Mutating a minibinder against a Flavobacteriaceae N-acetyltransferase

A tyrosine on a β-strand marked the binding site on this N-acetyltransferase from Flavobacteriaceae, beside a patch of phenylalanines bordered by lysines and an arginine. The binder was a helical protein of 70 residues that laid its first helix across this surface. Every structure and every effect on binding described here came from computation, not from an experiment.

Target sequence: MGVSETTYLSFLTKKDARSLSSLMVSNKERFQRYFPKTLAQNLSVLDSETYIKNKAKERTDKTEFTFAIKETTSQLVAGLVILKDIDWNNKEGELAYCIGSNFEGKGLMKKAISEVSKIAFSKLQFSTLKIIVHKTNTASIRVAEKTGFIWKKTLLQEYTPPGESPMDMELYELERNN

Starting binder sequence: MAEYLYEQFIMYLFLNFDPPAREVVEEALEDGELSAEEIREALGEIYPEDVVEEIMEAVEEFLEAIEEEQ

This is the structural model for those sequences.
């Protein structure tokens, strides 16, 4: 990563707790539908401290990998990229991602997904990455498309947001060496 | 220590080395009490020489970068 980049990818550290909770609280409505669990775990500085410790343990255990998108100048957390639902037998995993409203429309998530994909393929030995997104989430779909993910199929009744009925989701995949 | 450089180095250790190497280097950097030579000796108790040399090249490169930032 270049020193002049406006954002960079890193792991969360203990000192990110306040920035992370602030991000989540200020974007509560935007994250509630597709990230209710992550949101609920980051509603205070203390919650975020616990969340960060848990993510470090998951990283060590290789059960889930959480990356932060951080502003270079301020070190503030702008968003998250989470590699989850990992199947080590098939070397497959799902990318979920969220970014604060102040950071939208600047190509930052495209950059982060490209970087995480490279890490997953070259360093973590994944074969396939998945993005699962609702058809109306056009911003996330564009990120998937611009980073080389290819639509595969509709997953019927794949996700049930809090207080809503099950909804169909769209499966996008990226293969190693694509 | 420049926070950005430290964060990038920790991610590098995670992505390229097993947990024991990461823990030794992280503790040494946090304490500021261990020299590069002491880090090398501690790693040598865990790893063969060629692995230790690879880790130490990264450690020395990071320390040099930190000194240049000061």
């Amino acid at each position: 990563m270049g020193v002049s980049e406006t954002t960079y990818l890193s792991f969360l550290t203990k000192k990110d707790a306040r920035s992370l909770s602030s991000l989540m609280v200020s974007n509560k409505e935007r994250f509630q539908r597709y990230f209710p669990k992550t949101l609920a775990q980051n509603l205070s500085v203390l919650d975020s401290e616990t969340y960060i410790k848990n993510k470090a343990k998951e990283r060590t255990d290789k059960t889930e990998f959480t990356f932060a998108i951080k502003e270079t100048t301020s070190q503030l957390v702008a968003g998250l990229v989470i590699l989850k639902d990992i199947d080590w037998n098939n070397k497959e995993g799902e990318l979920a991602y969220c970014i604060g409203s102040n950071f939208e429309g600047k190509g930052l998530m495209k950059k982060a997904i490209s970087e995480v994909s490279k890490i997953a393929f070259s360093k973590l030995q994944f074969s396939t990455l998945k993005i699962i997104v609702h058809k109306t989430n056009t911003a996330s779909i564009r990120v998937a498309e611009k980073t080389g993910f290819i639509w595969k199929k509709t997953l019927l009744q794949e996700y049930t947001p809090p207080g809503e009925s099950p909804m169909d989701m769209e499966l996008y995949e990226l293969e190693r060496n694509n | 220590m420049a926070e950005y450089l430290y964060e990038q180095f920790i991610m590098y250790l995670f992505l390229n080395f097993d947990p024991p190497a990461r823990e030794v280097v992280e503790e040494a950097l946090e304490d500021g009490e261990l020299s590069a030579e002491e880090i090398r000796e501690a790693l040598g108790e865990i790893y063969p020489e060629d692995v230790v040399e690879e880790i130490m090249e990264a450690v020395e490169e990071f320390l040099e970068a930190i000194e240049e930032e000061q």

In the starting model, binder Y4 and E7 met that tyrosine, target Y8, while binder M11 and F14 covered the patch formed by target F11, F65 and F67. Each variant was built on the current lead, the best design up to that point, and compared with it. All mutations were in the binder.

The first variant was E7L/Q8E. Binder E7 had formed a hydrogen bond to target Y8 and a salt bridge with K70, though it lay near the target's acidic D16, and binder Q8 had bonded to the backbone of target L9. The pair was predicted to be damaging. No reliable binding mode emerged, but leucine could not have kept the glutamate's polar interactions, which may have contributed.

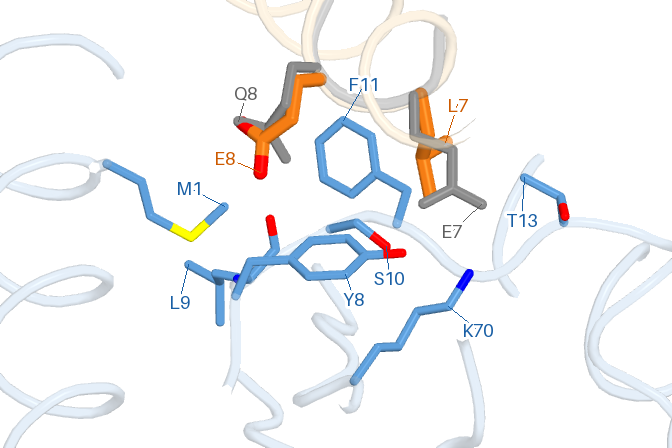
E7L/Q8E is overlaid on the earlier pose near target Y8, L9 and K70, with old side chains in gray, new ones in orange and target residues in blue. Throughout, dashed lines are the polar contacts of just the one model drawn; only those that persist from model to model count as bonds in the text.

Y4I/E7L/L15D/R22Y combined the same leucine with changes to binder Y4, which lay against target M1 and Y8, binder L15, which touched target I119 and K123, and binder R22, which hydrogen-bonded to target T60. This variant was expected to be a weaker binder. It could not be placed with confidence, so the loss could not be traced to any one mutation.

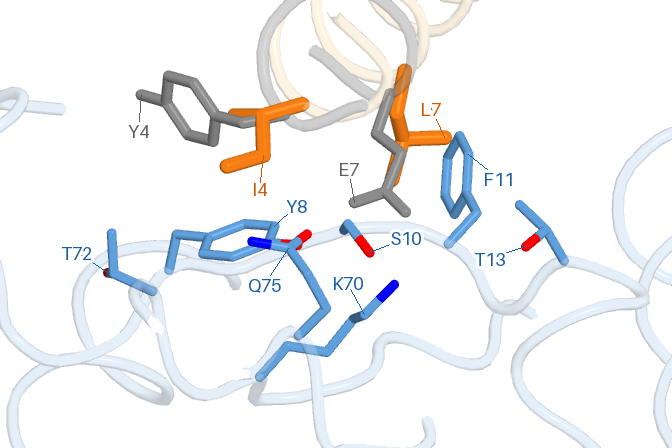
E7L and Y4I are overlaid on the earlier pose beside target Y8, K70 and T72.

E3N/Y4I/F14P/N16G replaced Y4 along with binder E3, salt-bridged to target K15, binder F14, seated against target F11, R59 and F65, and binder N16, hydrogen-bonded to target K123. The combination was predicted to be damaging, and its position on the target was uncertain. Besides removing aromatic surface, it put proline and glycine into the first helix, plausibly destabilizing it.

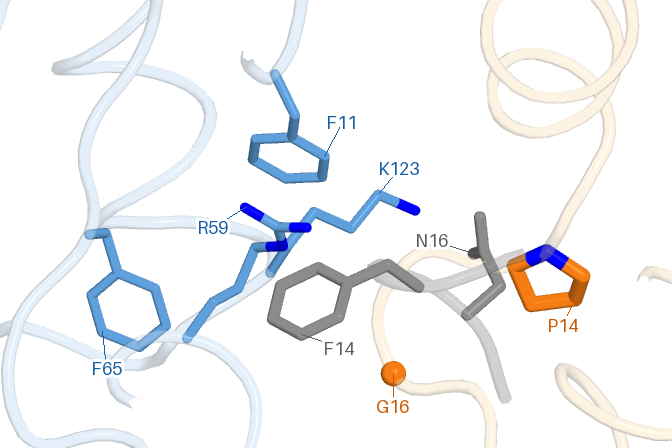
F14P and N16G are superimposed on the earlier pose by target F11, R59, F65 and K123.

E3Y/E7Y put tyrosines in place of the glutamates that paired with target K15 and K70. A weaker binder was expected. There was no dependable model of the contacts, though trading both acids for bulky neutral rings probably suited these lysines poorly.

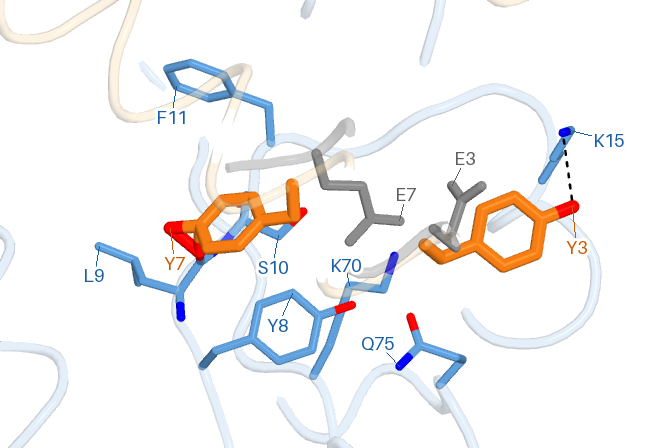
E7Y and E3Y are shown with target Y8, K15, K70 and Q75.

E3Q alone neutralized the partner of target K15. It was predicted to be tolerated, and the starting design remained the current lead. The glutamine hydrogen-bonded to K15 and touched target Q75, suggesting that a neutral polar group could stand in for the charge.

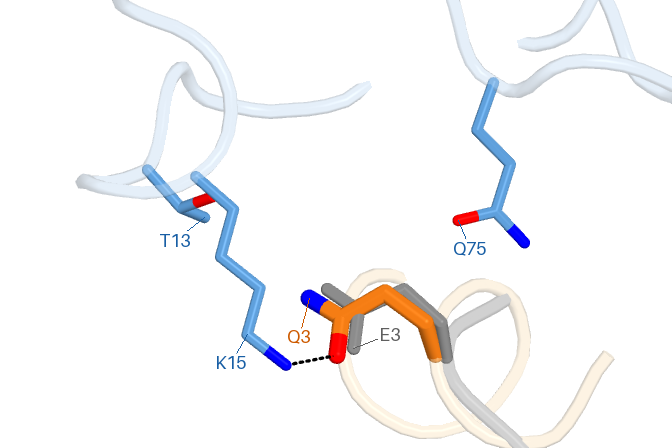
E3Q is shown beside target T13, K15 and Q75.

E7D/P19Q shortened the acid that engaged target Y8 and K70 and replaced a loop proline that had no lasting contact. This was predicted to be advantageous, and the variant became the current lead. Binder D7 kept the hydrogen bond and salt bridge, still near target D16, and now also fitted against target Y8, S10 and K70. Binder Q19 bonded to the backbone of target T60, and binder Y6 reached target T13, although binder Q8, N16 and R22 lost their hydrogen bonds. The snugger acid, the new loop contact or both could have supplied the gain.

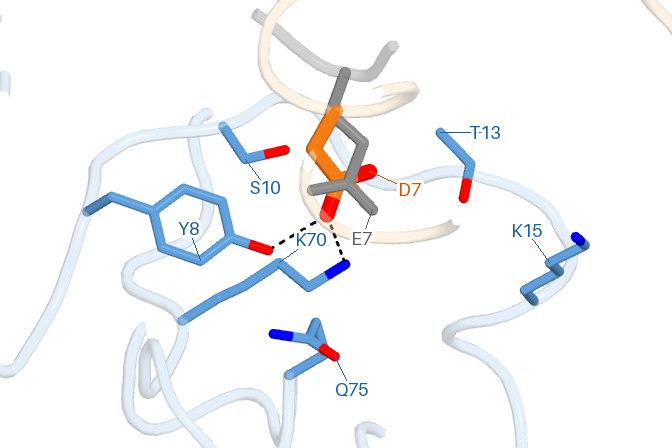
E7D is shown among target Y8, S10 and K70.

Q8E changed a glutamine that by now only grazed target Y8 and L9. The mutation was predicted to be damaging. The glutamate found no stable partner, and binder D7 gained a salt bridge with target K15, so the contacts did not explain the loss. Repulsion from an acidic target residue such as E5 was one possibility.

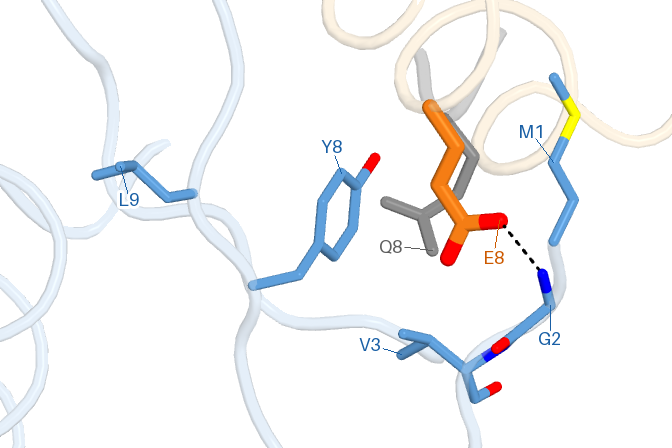
Q8E is shown near target M1, V3, Y8 and L9.

In F14M/E30H, the outgoing phenylalanine had rested on target F11, R59, F65 and K123, while the loop glutamate had only brushed target K14. The pair was predicted to be tolerated but was not carried forward. Binder M14 retained only target F11 and R59, and H30 made no regular contact. The binder shifted, bringing its L15 onto target F11 and restoring the bond from its N16 to target K123 while losing some contacts elsewhere. That rearrangement may have offset the missing ring.

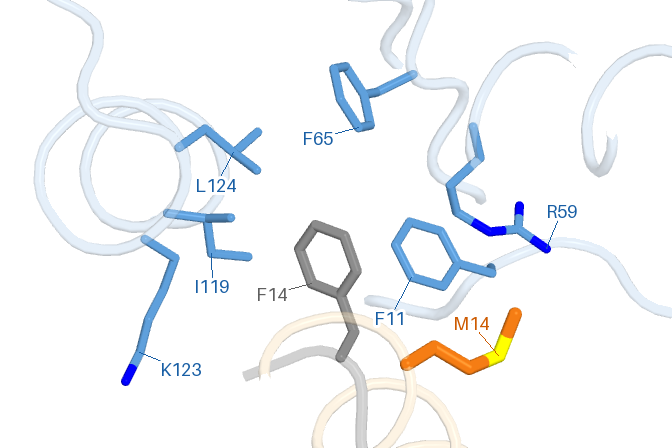
F14M is shown against target F11, R59, F65 and K123.

M11L/I46E altered the methionine lying across target L9, S10, F11 and F67, plus a third-helix residue outside the interface. The variant was expected to be a comparable binder, and the current lead stood. Binder L11 reached only target F11, while binder E30 settled against target K14. Hydrophobic cover of F11 was perhaps the main job of position 11.

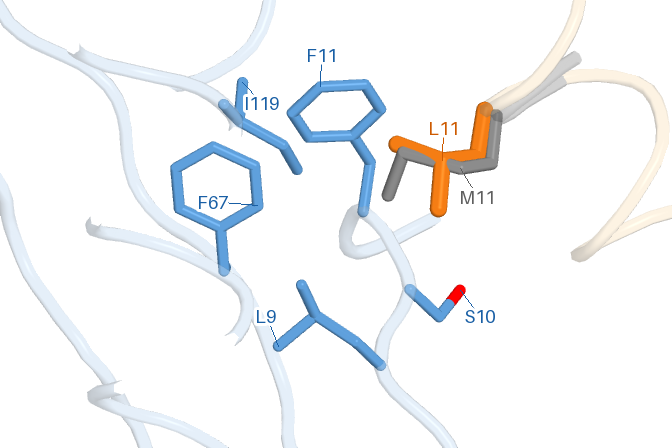
M11L is shown with target L9, S10, F11 and F67.

L15Q/A28G changed the leucine touching target I119 and a second-helix alanine with no target partner. These mutations were predicted to be tolerated, without displacing the current lead. Glutamine still lay against I119, presumably through its methylene groups. Binder F14 also reached I119, and the backbone of binder F17 bonded to target K123.

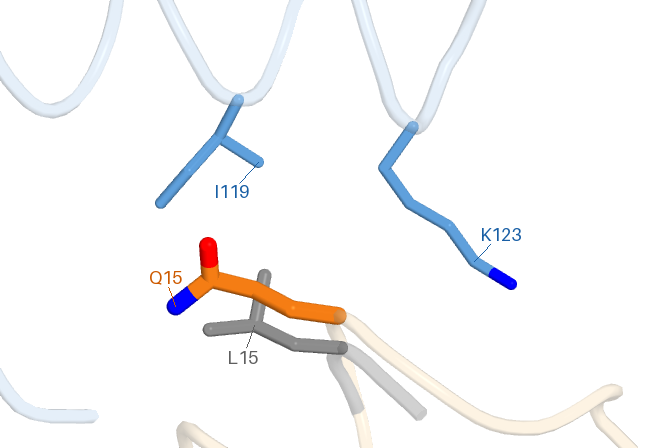
L15Q is shown next to target I119 and K123.

L15I put a β-branched isomer at the same contact with target I119. It was predicted to be neutral and was not kept. The contact survived, and the bond from binder F17 to target K123 appeared again, while binder Y6 left target T13. Exact shape seemed to matter little at position 15.

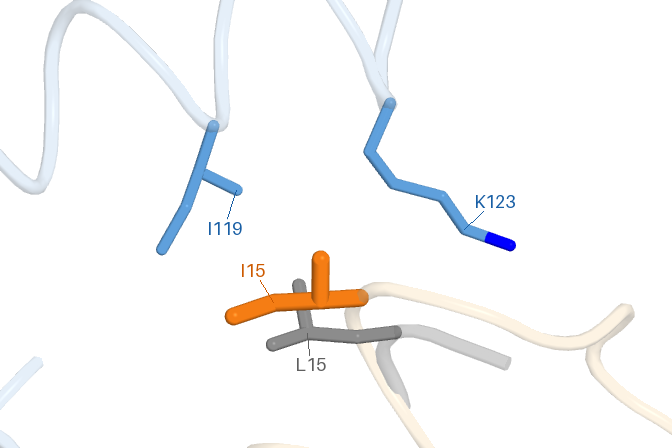
L15I is shown next to target I119 and K123.

R22W replaced a second-helix arginine that, in the current lead, sat close to the like charge of target R59. The variant was expected to be a stronger binder and became the current lead. Tryptophan lay against R59, probably turning a repulsion into the favorable contact that an indole ring can make with arginine. Nearby, target K123 gained a backbone hydrogen bond from binder F17 and a salt bridge with binder D18, and binder E23 met target T60. Here the credit belonged to a single mutation.

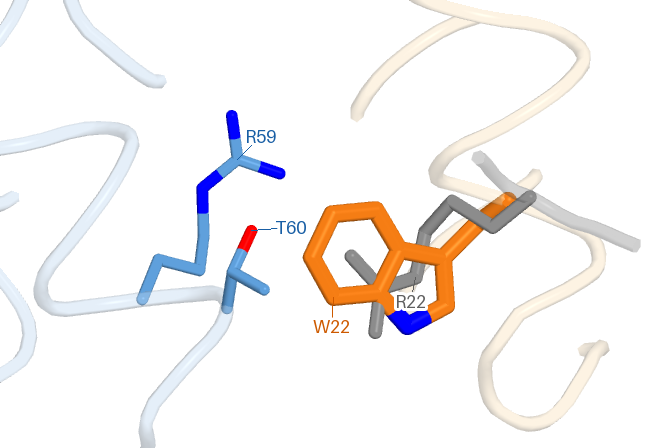
R22W is shown with target R59 and T60.

E3D/Y4F/L15D/E30P ranged across the interface. Binder E3 had touched target K15 and Q75 and paired with K70, binder Y4 had covered target M1, Y8 and T72, binder L15 had met target I119 and K123, and binder E30 had leaned on target K14. The set was predicted to be damaging. Binder D3 paired with K15 and F4 kept most of the ring's contacts, but D15 lost I119, P30 lost K14, and binder Q19 no longer bonded to target T60. A short acid beside hydrophobic I119 was a plausible culprit, though it was not tested alone.

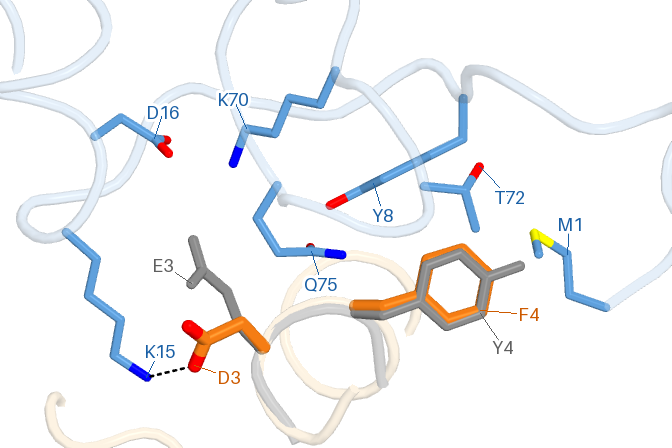
Y4F and E3D are shown among target Y8, K15, K70, T72 and Q75.

Q19D changed only the loop residue that bonded to the backbone of target T60. The result was expected to be a weaker binder. Aspartate made no persistent contact, and the salt bridge from binder E3 to target K70 also disappeared. Being shorter and lacking an amide donor, aspartate probably could not reproduce the glutamine's bond.

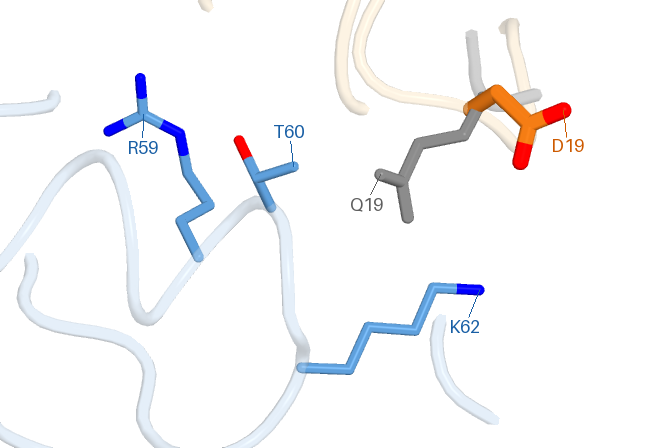
Q19D is shown near target R59, T60 and K62.

Y4I/D7E/E23Y/E30S changed the tyrosine and aspartate that met target Y8, together with the glutamates resting on target T60 and K14. It was predicted to be severely damaging. Binder I4 still touched Y8 but lost target M1 and T72, and binder E7 kept its polar bonds but left target S10 and lay near the acidic D16. Binder Y23 scarcely reached T60, and S30 let go of K14. A poorer fit around target Y8 may have added to those outer losses.

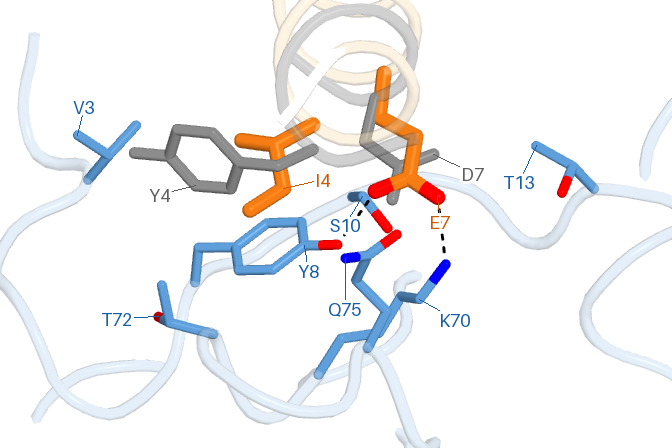
D7E and Y4I are shown around target Y8, S10, K70 and T72.

In E3Q/Q8K/A28G/E68A, binder E3 had been paired with target K70 but close to the like charge of D16, and binder Q8 had only skimmed target Y8. Binder A28 and E68 had no regular contact. The variant was predicted to be advantageous and became the current lead. Binder Q3 now hydrogen-bonded to target D16, while binder K8 lay along target Y8 and formed a salt bridge with target E5. Binder D31 also paired with target K14. Better charge matching was the likely reason. Since E3Q and A28G had appeared in neutral variants and Q8E had been unfavorable, the lysine was an appealing explanation, but no variant isolated it.

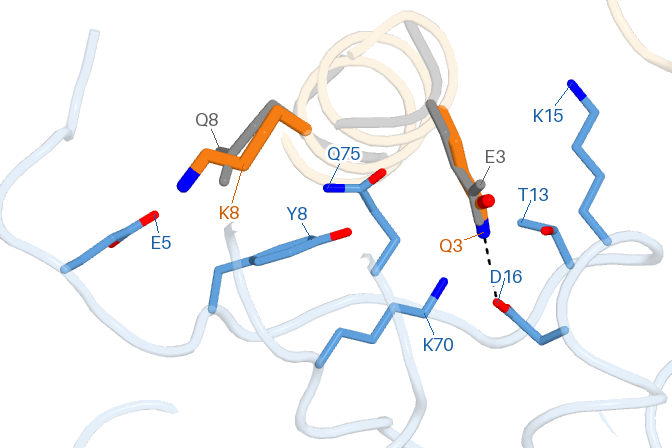
E3Q and Q8K are shown with target E5, Y8, K15 and D16.

D7E/F14Y/L15Q/E30Y lengthened the acid fitted against target Y8, S10 and K70, and added a hydroxyl to the ring enclosed by target F11, R59, F65, K123 and L124. It also changed the residues touching target I119 and K14. A much weaker binder was expected. Binder E7 again lost S10, and binder Y14 lost R59, F65 and L124 while gaining I119. Binder Q15 kept I119, and Y30 moved to target K15. With L15Q tolerated earlier, suspicion fell mainly on the longer acid and on a hydroxyl in a largely hydrophobic pocket.

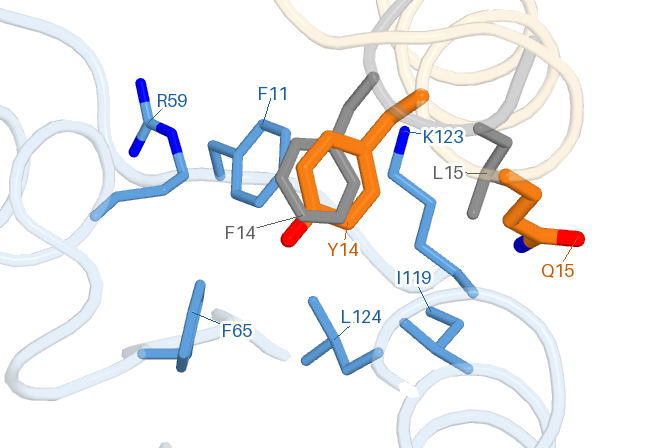
F14Y and L15Q are shown against target F11, R59, F65, I119 and L124.

M1H/Q3D/Y4L/D7F reworked the binder's amino-terminal end. Its M1 had hardly touched the target, but its Q3 had bonded to target D16, its Y4 had bonded to target E5 and covered Y8, T72 and Q75, and its D7 had held target Y8 and K70. The mutations were predicted to be highly damaging, and no trustworthy pose remained. Phenylalanine could not have supplied the aspartate's polar bonds, and the loss of the ring at position 4 may have compounded that.

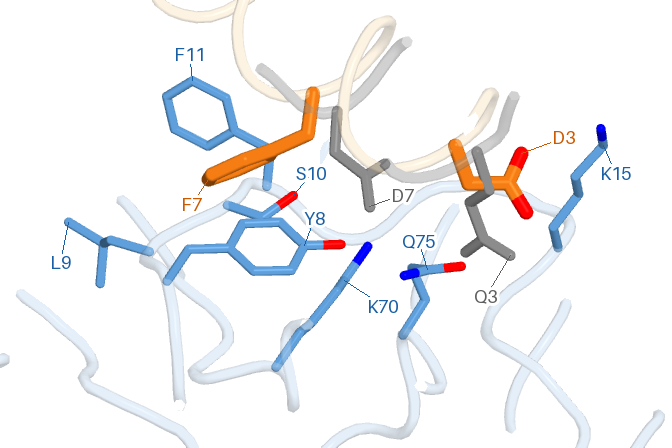
D7F and Q3D are overlaid on the earlier pose near target Y8, S10, K15 and K70.

The best design overall therefore carried E3Q/E7D/Q8K/P19Q/R22W/A28G/E68A. It was expected to be a far stronger binder than the starting design, and its interface was modelled with confidence.

Final binder sequence: MAQYLYDKFIMYLFLNFDQPAWEVVEEGLEDGELSAEEIREALGEIYPEDVVEEIMEAVEEFLEAIEAEQ

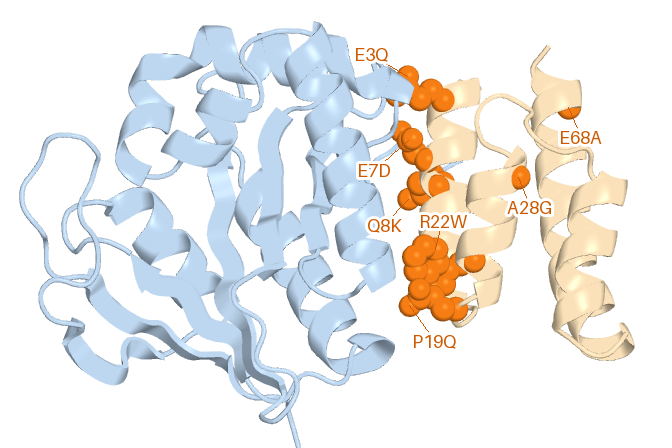
The final complex is shown with the target in pale blue, the binder in pale orange and the side chains that differ from the start as orange spheres.

Taken together, the predictions favored a first helix fitted closely around target Y8. That meant aspartate at binder position 7 to engage target Y8, S10 and K70, an aromatic ring at position 4, lysine at position 8 facing target E5, and a polar residue such as glutamine at position 3. Over target F11 they favored hydrophobic side chains, accepting methionine or leucine at binder position 11 and phenylalanine or methionine at 14, while position 15 could meet target I119 with leucine, isoleucine or glutamine. Beyond that helix, they favored glutamine at binder position 19 for the backbone of target T60, and tryptophan rather than arginine at 22 against target R59.

The clearest things to avoid were glutamate at binder position 8 and aspartate at 19, each predicted to be damaging on its own. The other warnings came from combined mutations and were less certain: lengthening or removing the acid at position 7, an aliphatic residue at 4, tyrosine or proline at 14, and aspartate at 15.